Mutating a minibinder against YjcQ

The target is the YjcQ protein from Bacillota.

Target sequence: MDNFKIIYKILKTLEKAMDYDEFDARLISAETLGVSQNRWEAIMVMLQDEGYIEGISYVKSMGMRGVKLIDLKITLKGLEYLEENSFMKKAANLAKGIADLIP

Starting minibinder sequence: QSSYEYFISQGGGPILELAKAAYKELNEDEDEDEEEINEDVAFMLEIIKLDDPKLFKKLAKKAAQ

Predicted structure:
């Protein structure tokens, strides 16, 4: 899966999670997304550094490394990214196409 | 394991086959190989499921009939 599809899935999942009090981070884990832990952590740090998400911390002390989720959520910039991205329109067109093929 | 293979393992073969047919109809001019098509289709189905899970369930049920 390419990096921008991974980014889109992360942001879309966080957008849908806005309706709920709790978020299950396993929905966007490295395992669920099918990427290495190192790639997942790099993407998460990049998304926060660029202002698409907030509420993560990168820990590298005492031989420990990793991204820690403090209060993970999407930002306004992340919502704008979802709105400007063509994936949603493509997905909607596909759903319509599937429906048209069902008798 | 790719997103396509995961979908198949979860019993999503029927909806996936319909989605591939619809995708190819919508993108007949695209220069994509079968692996690219499979990954794009699986990704789009995941987005549909995330955005409108009731619609996804309805389509998947009808596809399996």
């Amino acid at each position: 899966m390419d990096n921008f599809k991974i980014i889109y899935k992360i942001l879309k999942t966080l957008e849908k999670a806005m309706d709920y009090d709790e978020f299950d981070a396993r929905l966007i884990s490295a395992e669920t997304l099918g990427v290495s832990q190192n790639r997942w952590e790099a993407i998460m740090v990049m998304l926060q550094d660029e202002g698409y998400i907030e509420g993560i911390s990168y820990v590298k002390s005492m031989g420990m490394r990793g991204v820690k989720l403090i209060d993970l959520k999407i930002t306004l910039k992340g919502l704008e990214y979802l709105e400007e991205n063509s994936f949603m329109k493509k997905a909607a067109n596909l759903a319509k196409g599937i429906a048209d093929l069902i008798p | 394991q790719s997103s396509y293979e995961y979908f198949i393992s979860q019993g999503g073969g029927p909806i996936l086959e319909l989605a591939k047919a619809a995708y190819k109809e919508l993108n007949e001019d695209e220069d994509e190989d079968e692996e690219e098509i499979n990954e794009d289709v699986a990704f789009m189905l995941e987005i549909i499921k995330l955005d409108d899970p009731k619609l996804f369930k309805k389509l998947a049920k009808k596809a399996a009939q």

All structures and changes in binding described here were predicted by computation, and none was measured.

The first variant changed the binder's aspartate 40 to alanine and leucine 55 to asparagine. Predicted affinity fell sharply. Asp40, in helix 3, had formed a salt bridge with target Lys5, which alanine cannot make. Leu55, in helix 4, had only grazed target Ala95, and asparagine found no lasting partner. The lost charge pair is the likelier cause, though the mutations were not tested separately. The starting design remained the template, the best design so far and the basis for the next variant.

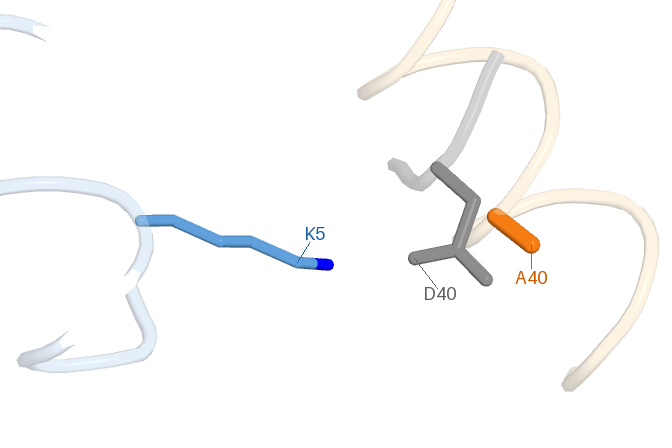
Aspartate 40 to alanine near target Lys5, with the old side chain in gray, the new one in orange and target residues in blue. Throughout, dashed lines are the polar contacts of just the one model drawn; only those that persist from model to model count as bonds in the text.

Serine 3 to alanine was then paired with aspartate 40 to asparagine, and predicted affinity fell. Position 3, in helix 1, gave up a faint contact with target Met1. Asn40 still reached target Lys5, but through a hydrogen bond. The milder loss than with alanine suggests that a neutral polar group partly replaces the negative charge.

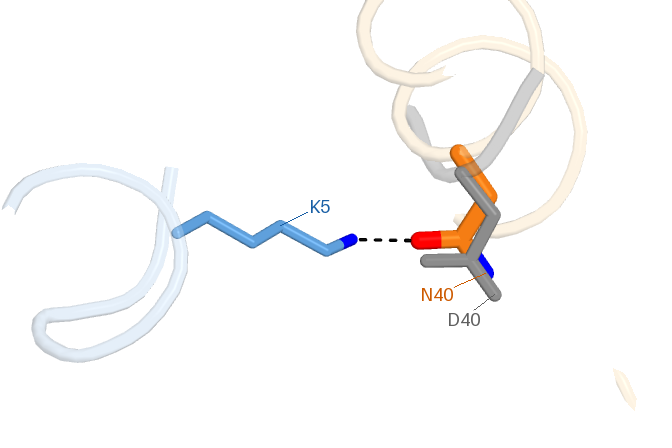
Aspartate 40 to asparagine, shown with target Lys5.

Changing alanine 21 to isoleucine and methionine 44 to leucine raised predicted affinity. In helix 2, Ile21 rested against target Leu101, which alanine had scarcely reached. In helix 3, Leu44 kept methionine's contacts with target Lys90, Ala91 and Leu94. Added nonpolar contact at 21 or a less flexible side chain at 44 could explain the gain. This variant became the template.

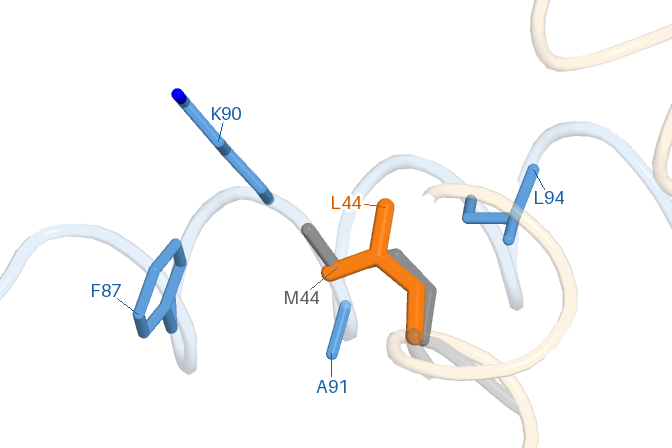
Methionine 44 to leucine, shown with target Phe87, Lys90, Ala91 and Leu94.

With glutamate 46 to methionine and aspartate 51 to tryptophan, predicted affinity dropped steeply. Both mutations removed acids from helix 3. Glu46 had paired with target Lys9, whereas methionine held no contact. Asp51 had made a salt bridge with target Lys12 and a backbone hydrogen bond to Lys16. Tryptophan lost both and lay against target Met88 and Ala92, apparently a poor exchange beside so many lysines.

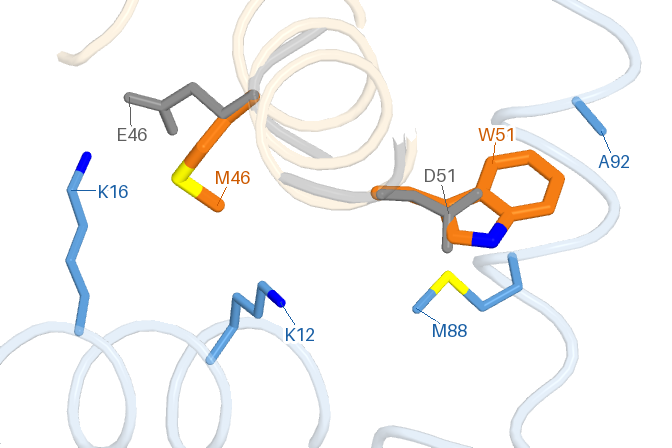
Aspartate 51 to tryptophan and glutamate 46 to methionine, with the old binder overlaid on the new pose and target Lys12, Lys16, Met88 and Ala92 drawn.

Isoleucine 48 to valine, together with lysine 62 to tyrosine, caused a large fall in predicted affinity. The shorter Val48 still met target Ala91 and Ala95 but no longer reached Leu94. Tyr62, in helix 4, kept the contact with target Ile102 and added Pro103. Binder Leu26 also lost target Leu94, and binder Leu50 and Asp51 fitted less closely against target Lys12, suggesting a wider loosening.

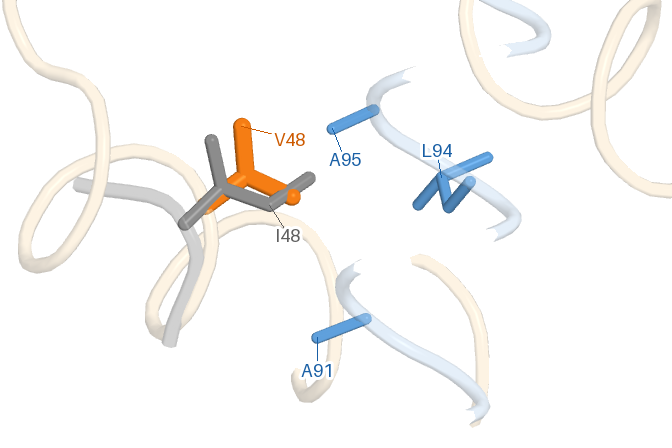
Isoleucine 48 to valine, shown with target Ala91, Leu94 and Ala95.

The next variant carried isoleucine 21 to proline and glutamate 46 to leucine. Its predicted affinity was far lower. Pro21 kept only a trace of the contact with target Leu101, and proline, lacking a backbone amide hydrogen, may have disturbed helix 2. Leu46 merely brushed target Lys9, where glutamate had formed a salt bridge.

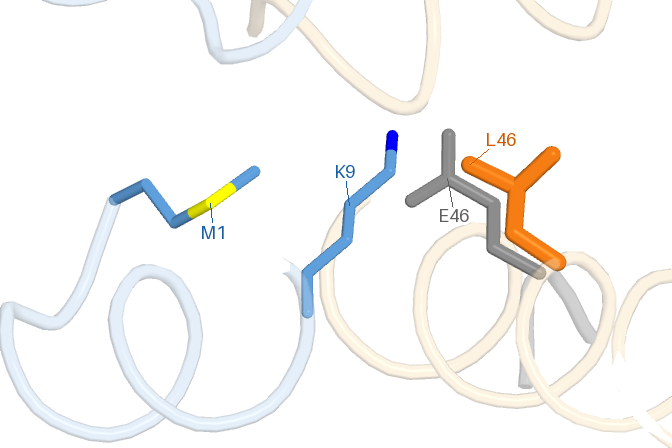
Glutamate 46 to leucine, shown with target Met1 and Lys9.

Predicted affinity also fell heavily when leucine 18 to phenylalanine accompanied glutamate 46 to leucine. Phe18, in helix 2, touched the same target residues as before, Leu101 and Ile102. Leu46 now lay against target Lys9 but could not pair with its charge. That missing salt bridge is the clearest change, although a poor fit of the ring cannot be excluded.

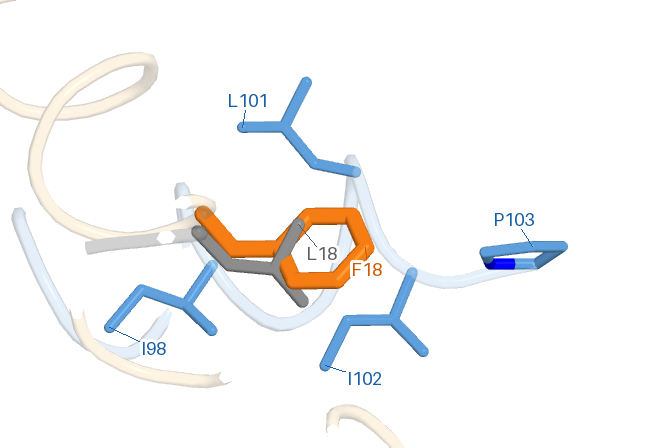
Leucine 18 to phenylalanine, shown with target Ile98, Leu101, Ile102 and Pro103.

Alanine 22 to leucine and leucine 44 to phenylalanine lowered predicted affinity. Leu22 added target Leu101 to its contacts with Gly97 and Ile98, while Phe44 traded target Leu94 for Phe87. Along helix 2, binder Ala19, Ile21 and Leu26 each lost a contact, so the added bulk may have displaced neighbors that already fitted.

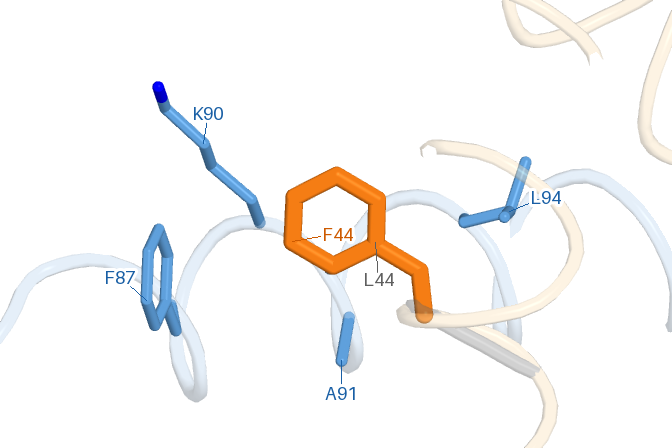
Leucine 44 to phenylalanine, shown with target Phe87, Lys90, Ala91 and Leu94.

Mutating leucine 44 to aspartate and leucine 50 to threonine sent predicted affinity far down. No reliable complex emerged, so the new contacts are unknown. Leu44 had covered target Ala91 and Leu94 beside Lys90, and Leu50 had lain along target Lys12. Burying a charge at 44 would probably be costly, and threonine is both shorter than leucine and less suited to a helix.

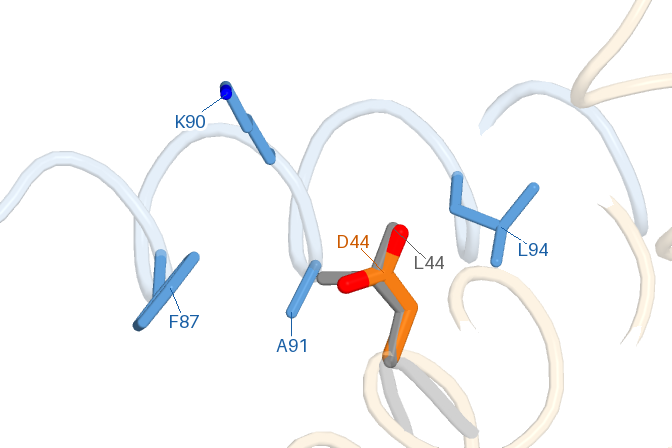
Leucine 44 to aspartate, with the variant overlaid on the earlier design's pose and target Phe87, Lys90, Ala91 and Leu94 drawn.

A variant with leucine 26 to valine and leucine 50 to glutamate showed a fall in predicted affinity. Val26, in helix 2, no longer reached target Asn93 or Leu94. Glu50 left target Lys12 for a salt bridge with Lys16, but neighboring binder Asp51 lost its hydrogen bond to that lysine and its close fit against target Lys12 and Met88. The new charge pair may have come at the expense of existing interactions.

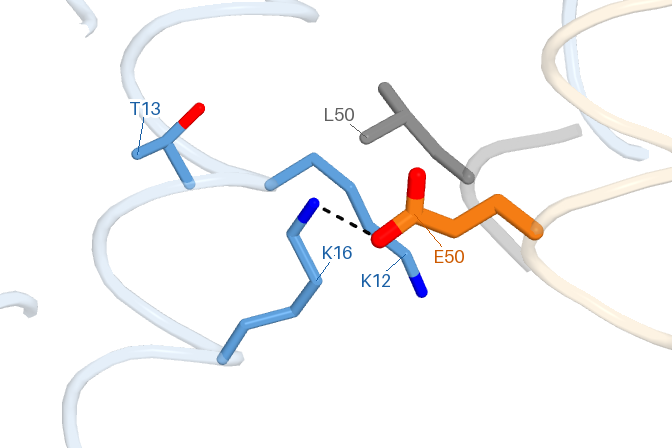
Leucine 50 to glutamate, shown with target Lys12, Thr13 and Lys16.

Glutamate 46 to arginine with leucine 50 to lysine reduced predicted affinity greatly. Neither new side chain held on to the target, where their predecessors had engaged Lys9 and Lys12. The salt bridge from binder Asp40 to target Lys5 also vanished, and binder Phe43 lost target Lys5 and Tyr8. Repulsion from the lysine-rich target helix is a plausible explanation.

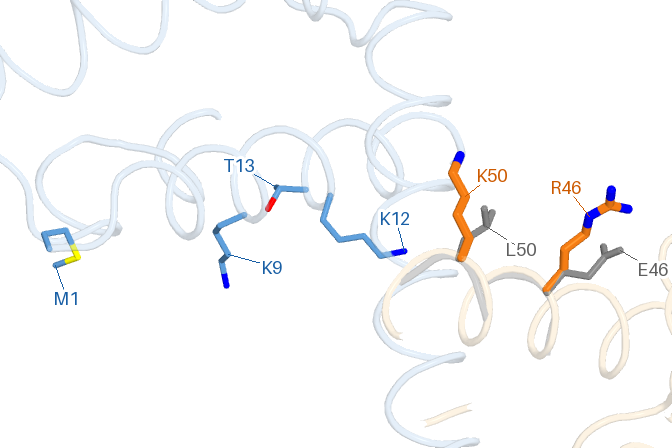
Leucine 50 to lysine and glutamate 46 to arginine, shown with target Met1, Lys9, Lys12 and Thr13.

After phenylalanine 43 to serine and isoleucine 48 to serine, predicted affinity plunged, and the binder could not be placed with confidence. Phe43 had sat among target Lys5, Tyr8, Lys9 and Phe87, and Ile48 against target Ala91, Leu94 and Ala95. Small, polar serines would presumably leave both patches uncovered.

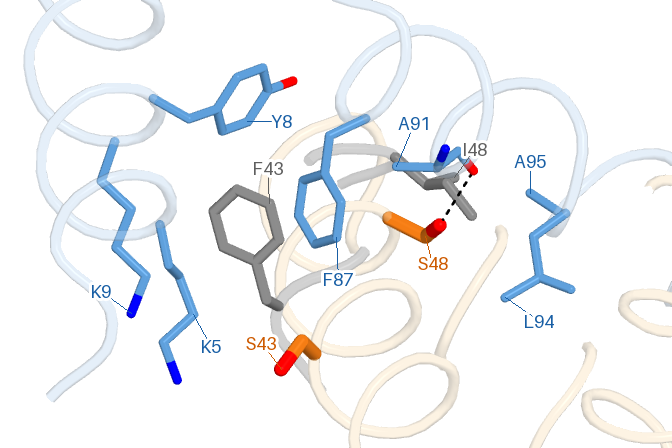
Phenylalanine 43 to serine and isoleucine 48 to serine, shown with target Lys5, Tyr8, Lys9, Phe87, Ala91, Leu94 and Ala95.

Alanine 19 to isoleucine and leucine 44 to isoleucine gave a much lower predicted affinity, again without a dependable structure. Ala19, in helix 2, had touched target Ile98 and may have had no room to grow. Isoleucine matches leucine in size but branches nearer the backbone, which could spoil the fit of position 44 against target Lys90, Ala91 and Leu94.

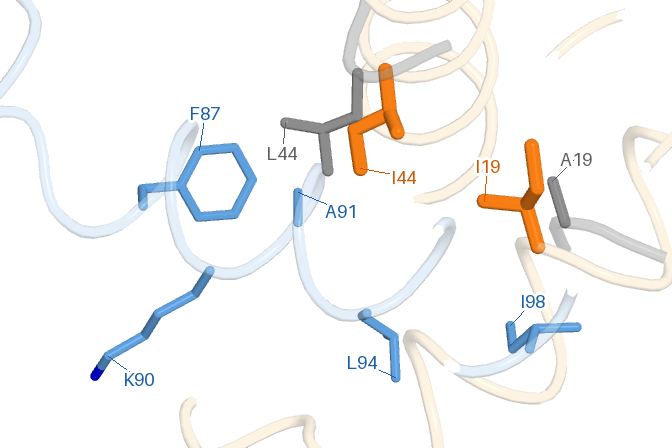
Leucine 44 to isoleucine and alanine 19 to isoleucine, shown with target Phe87, Lys90, Ala91, Leu94 and Ile98.

With leucine 18 to lysine and leucine 26 to glutamine, predicted affinity rose. Lys18 kept target Leu101 but released Ile102, and Gln26 left target Leu94 and only skimmed Asn93. Elsewhere, binder Phe7, Ile15 and Leu45 gained contacts with target Ile98, Leu101 and Leu94, respectively, while binder Ala19, Ile21 and Ala22 lost contacts. The mutated residues' own contacts do not explain the gain, which may reflect a resettling of the binder. This variant became the new template.

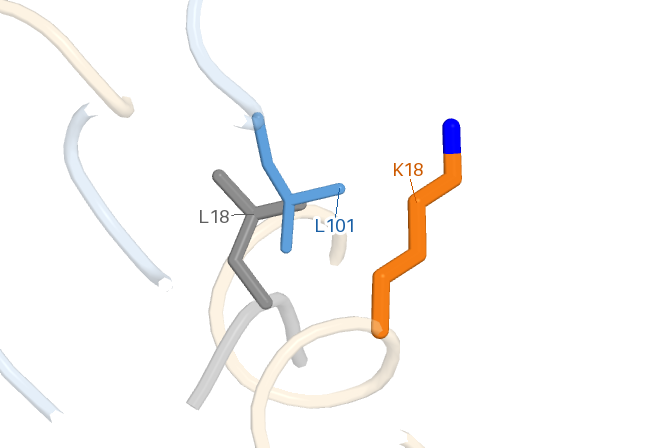
Leucine 18 to lysine, with the old binder overlaid on the new pose and target Leu101 drawn.

Serine 3 to methionine and isoleucine 47 to methionine brought predicted affinity down. Met3 gained a contact with target Met1. In helix 3, Met47 kept target Tyr8 and Met88 but exchanged Ala91 for Lys9, which binder Phe43 no longer touched. Binder Phe7 and Ile15 also lost their recent contacts. The unbranched methionine may fill this site less snugly than isoleucine.

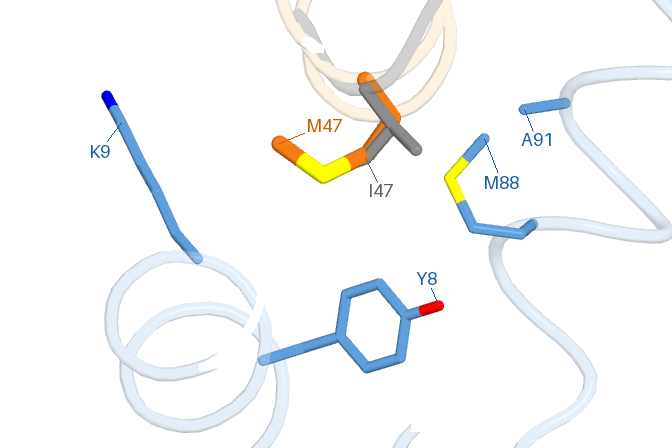
Isoleucine 47 to methionine, shown with target Tyr8, Lys9, Met88 and Ala91.

Combining phenylalanine 43 to tryptophan with alanine 63 to lysine cut predicted affinity severely and left the binding geometry uncertain. Tryptophan may be too large for the space between target Lys5, Tyr8, Lys9 and Phe87. Alternatively, a long, charged side chain may not suit the spot in helix 4 where Ala63 had met target Ile102.

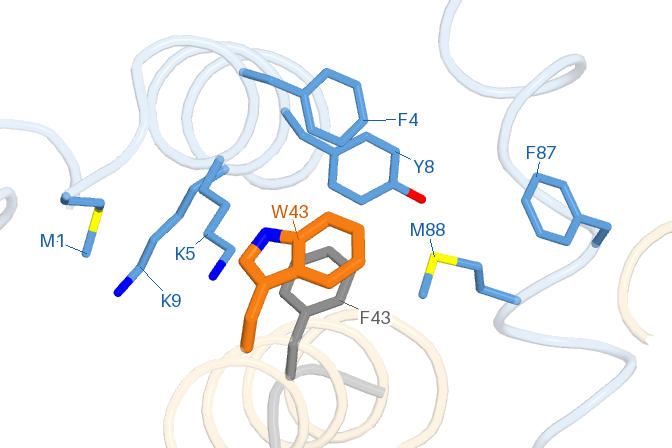
Phenylalanine 43 to tryptophan, shown with target Met1, Phe4, Lys5, Tyr8, Lys9, Phe87 and Met88.

Reverting lysine 18 to leucine while changing isoleucine 47 to valine produced a steep fall in predicted affinity. Leu18 touched target Ile98, Leu101 and Ile102, but the contacts of binder Phe7, Ile15 and Leu45 disappeared. Val47 kept target Tyr8 and Ala91 and fell short of Met88. Either the shortened side chain or a reversal of the earlier rearrangement could be responsible.

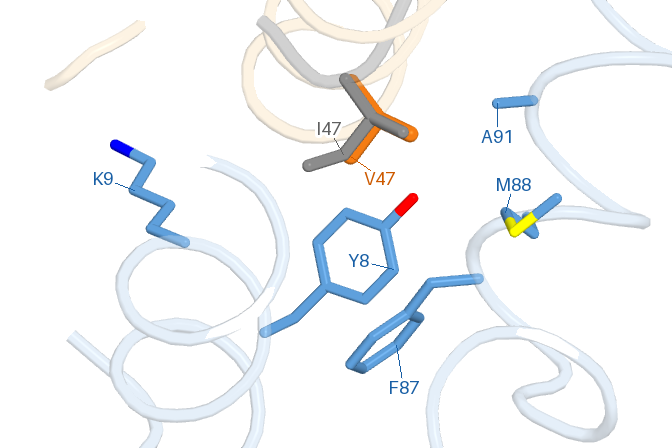
Isoleucine 47 to valine, shown with target Tyr8, Lys9, Phe87, Met88 and Ala91.

Leucine 45 to phenylalanine and glutamate 46 to methionine left predicted affinity far below the template's. Phe45 moved from target Leu94 to Ile98, which binder Phe7 lost, and both binder Ile15 and Lys18 let go of target Leu101. Met46 lay against target Lys9. Glu46 had only grazed that lysine in this template, so no salt bridge was broken, though longer-range attraction may have been lost.

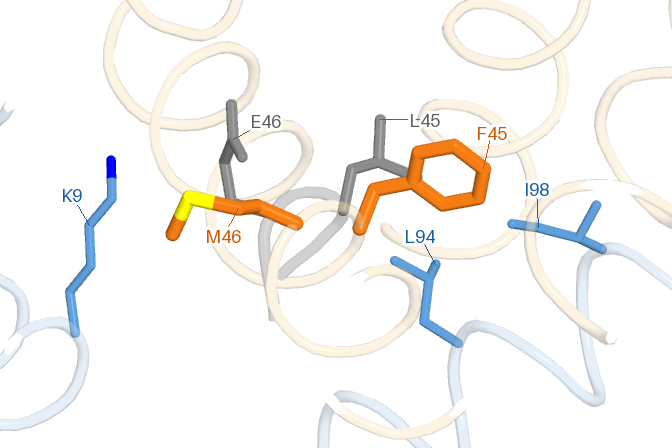
Leucine 45 to phenylalanine and glutamate 46 to methionine, shown with target Lys9, Leu94 and Ile98.

The best design overall combined leucine 18 to lysine, alanine 21 to isoleucine, leucine 26 to glutamine and methionine 44 to leucine. It had a confidently modelled interface and higher predicted affinity than the starting design.

Final sequence: QSSYEYFISQGGGPILEKAKIAYKEQNEDEDEDEEEINEDVAFLLEIIKLDDPKLFKKLAKKAAQ

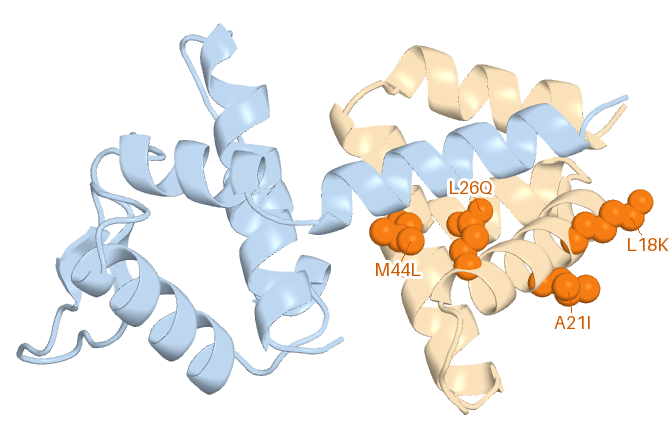
The whole final complex, with the target in pale blue, the binder in pale orange and side chains that differ from the start as orange spheres.

Since mutations always came in pairs, the preferences of single positions remain inferences. The predictions favor a binder whose helix 3 carries the interface with closely fitted nonpolar side chains: Phe43 by target Tyr8 and Phe87, Leu44 and Ile48 over target Ala91 and Leu94, Ile47 against target Tyr8 and Met88, Leu45 on target Leu94, and Leu50 along target Lys12. They also favor acids facing the target's lysines, with Asp40 at Lys5, Asp51 at Lys12 and Glu46 near Lys9. Every variant that replaced one of these acids fared worse.

The target's nonpolar stretch from Ile98 to Ile102 was covered by binder Phe7, Ile15, Lys18, Leu59, Lys62 and Ala63, and the predictions favored the polar pair Lys18 and Gln26 over two leucines. They argue against positive charges at 46 and 50, shorter side chains at 47 and 48, a small polar residue or a larger ring at 43, aspartate, isoleucine or phenylalanine at 44, and proline or extra bulk at 21 and at 19 or 22, respectively. A new contact was often accompanied by losses elsewhere, so each mutation is best judged across the whole interface.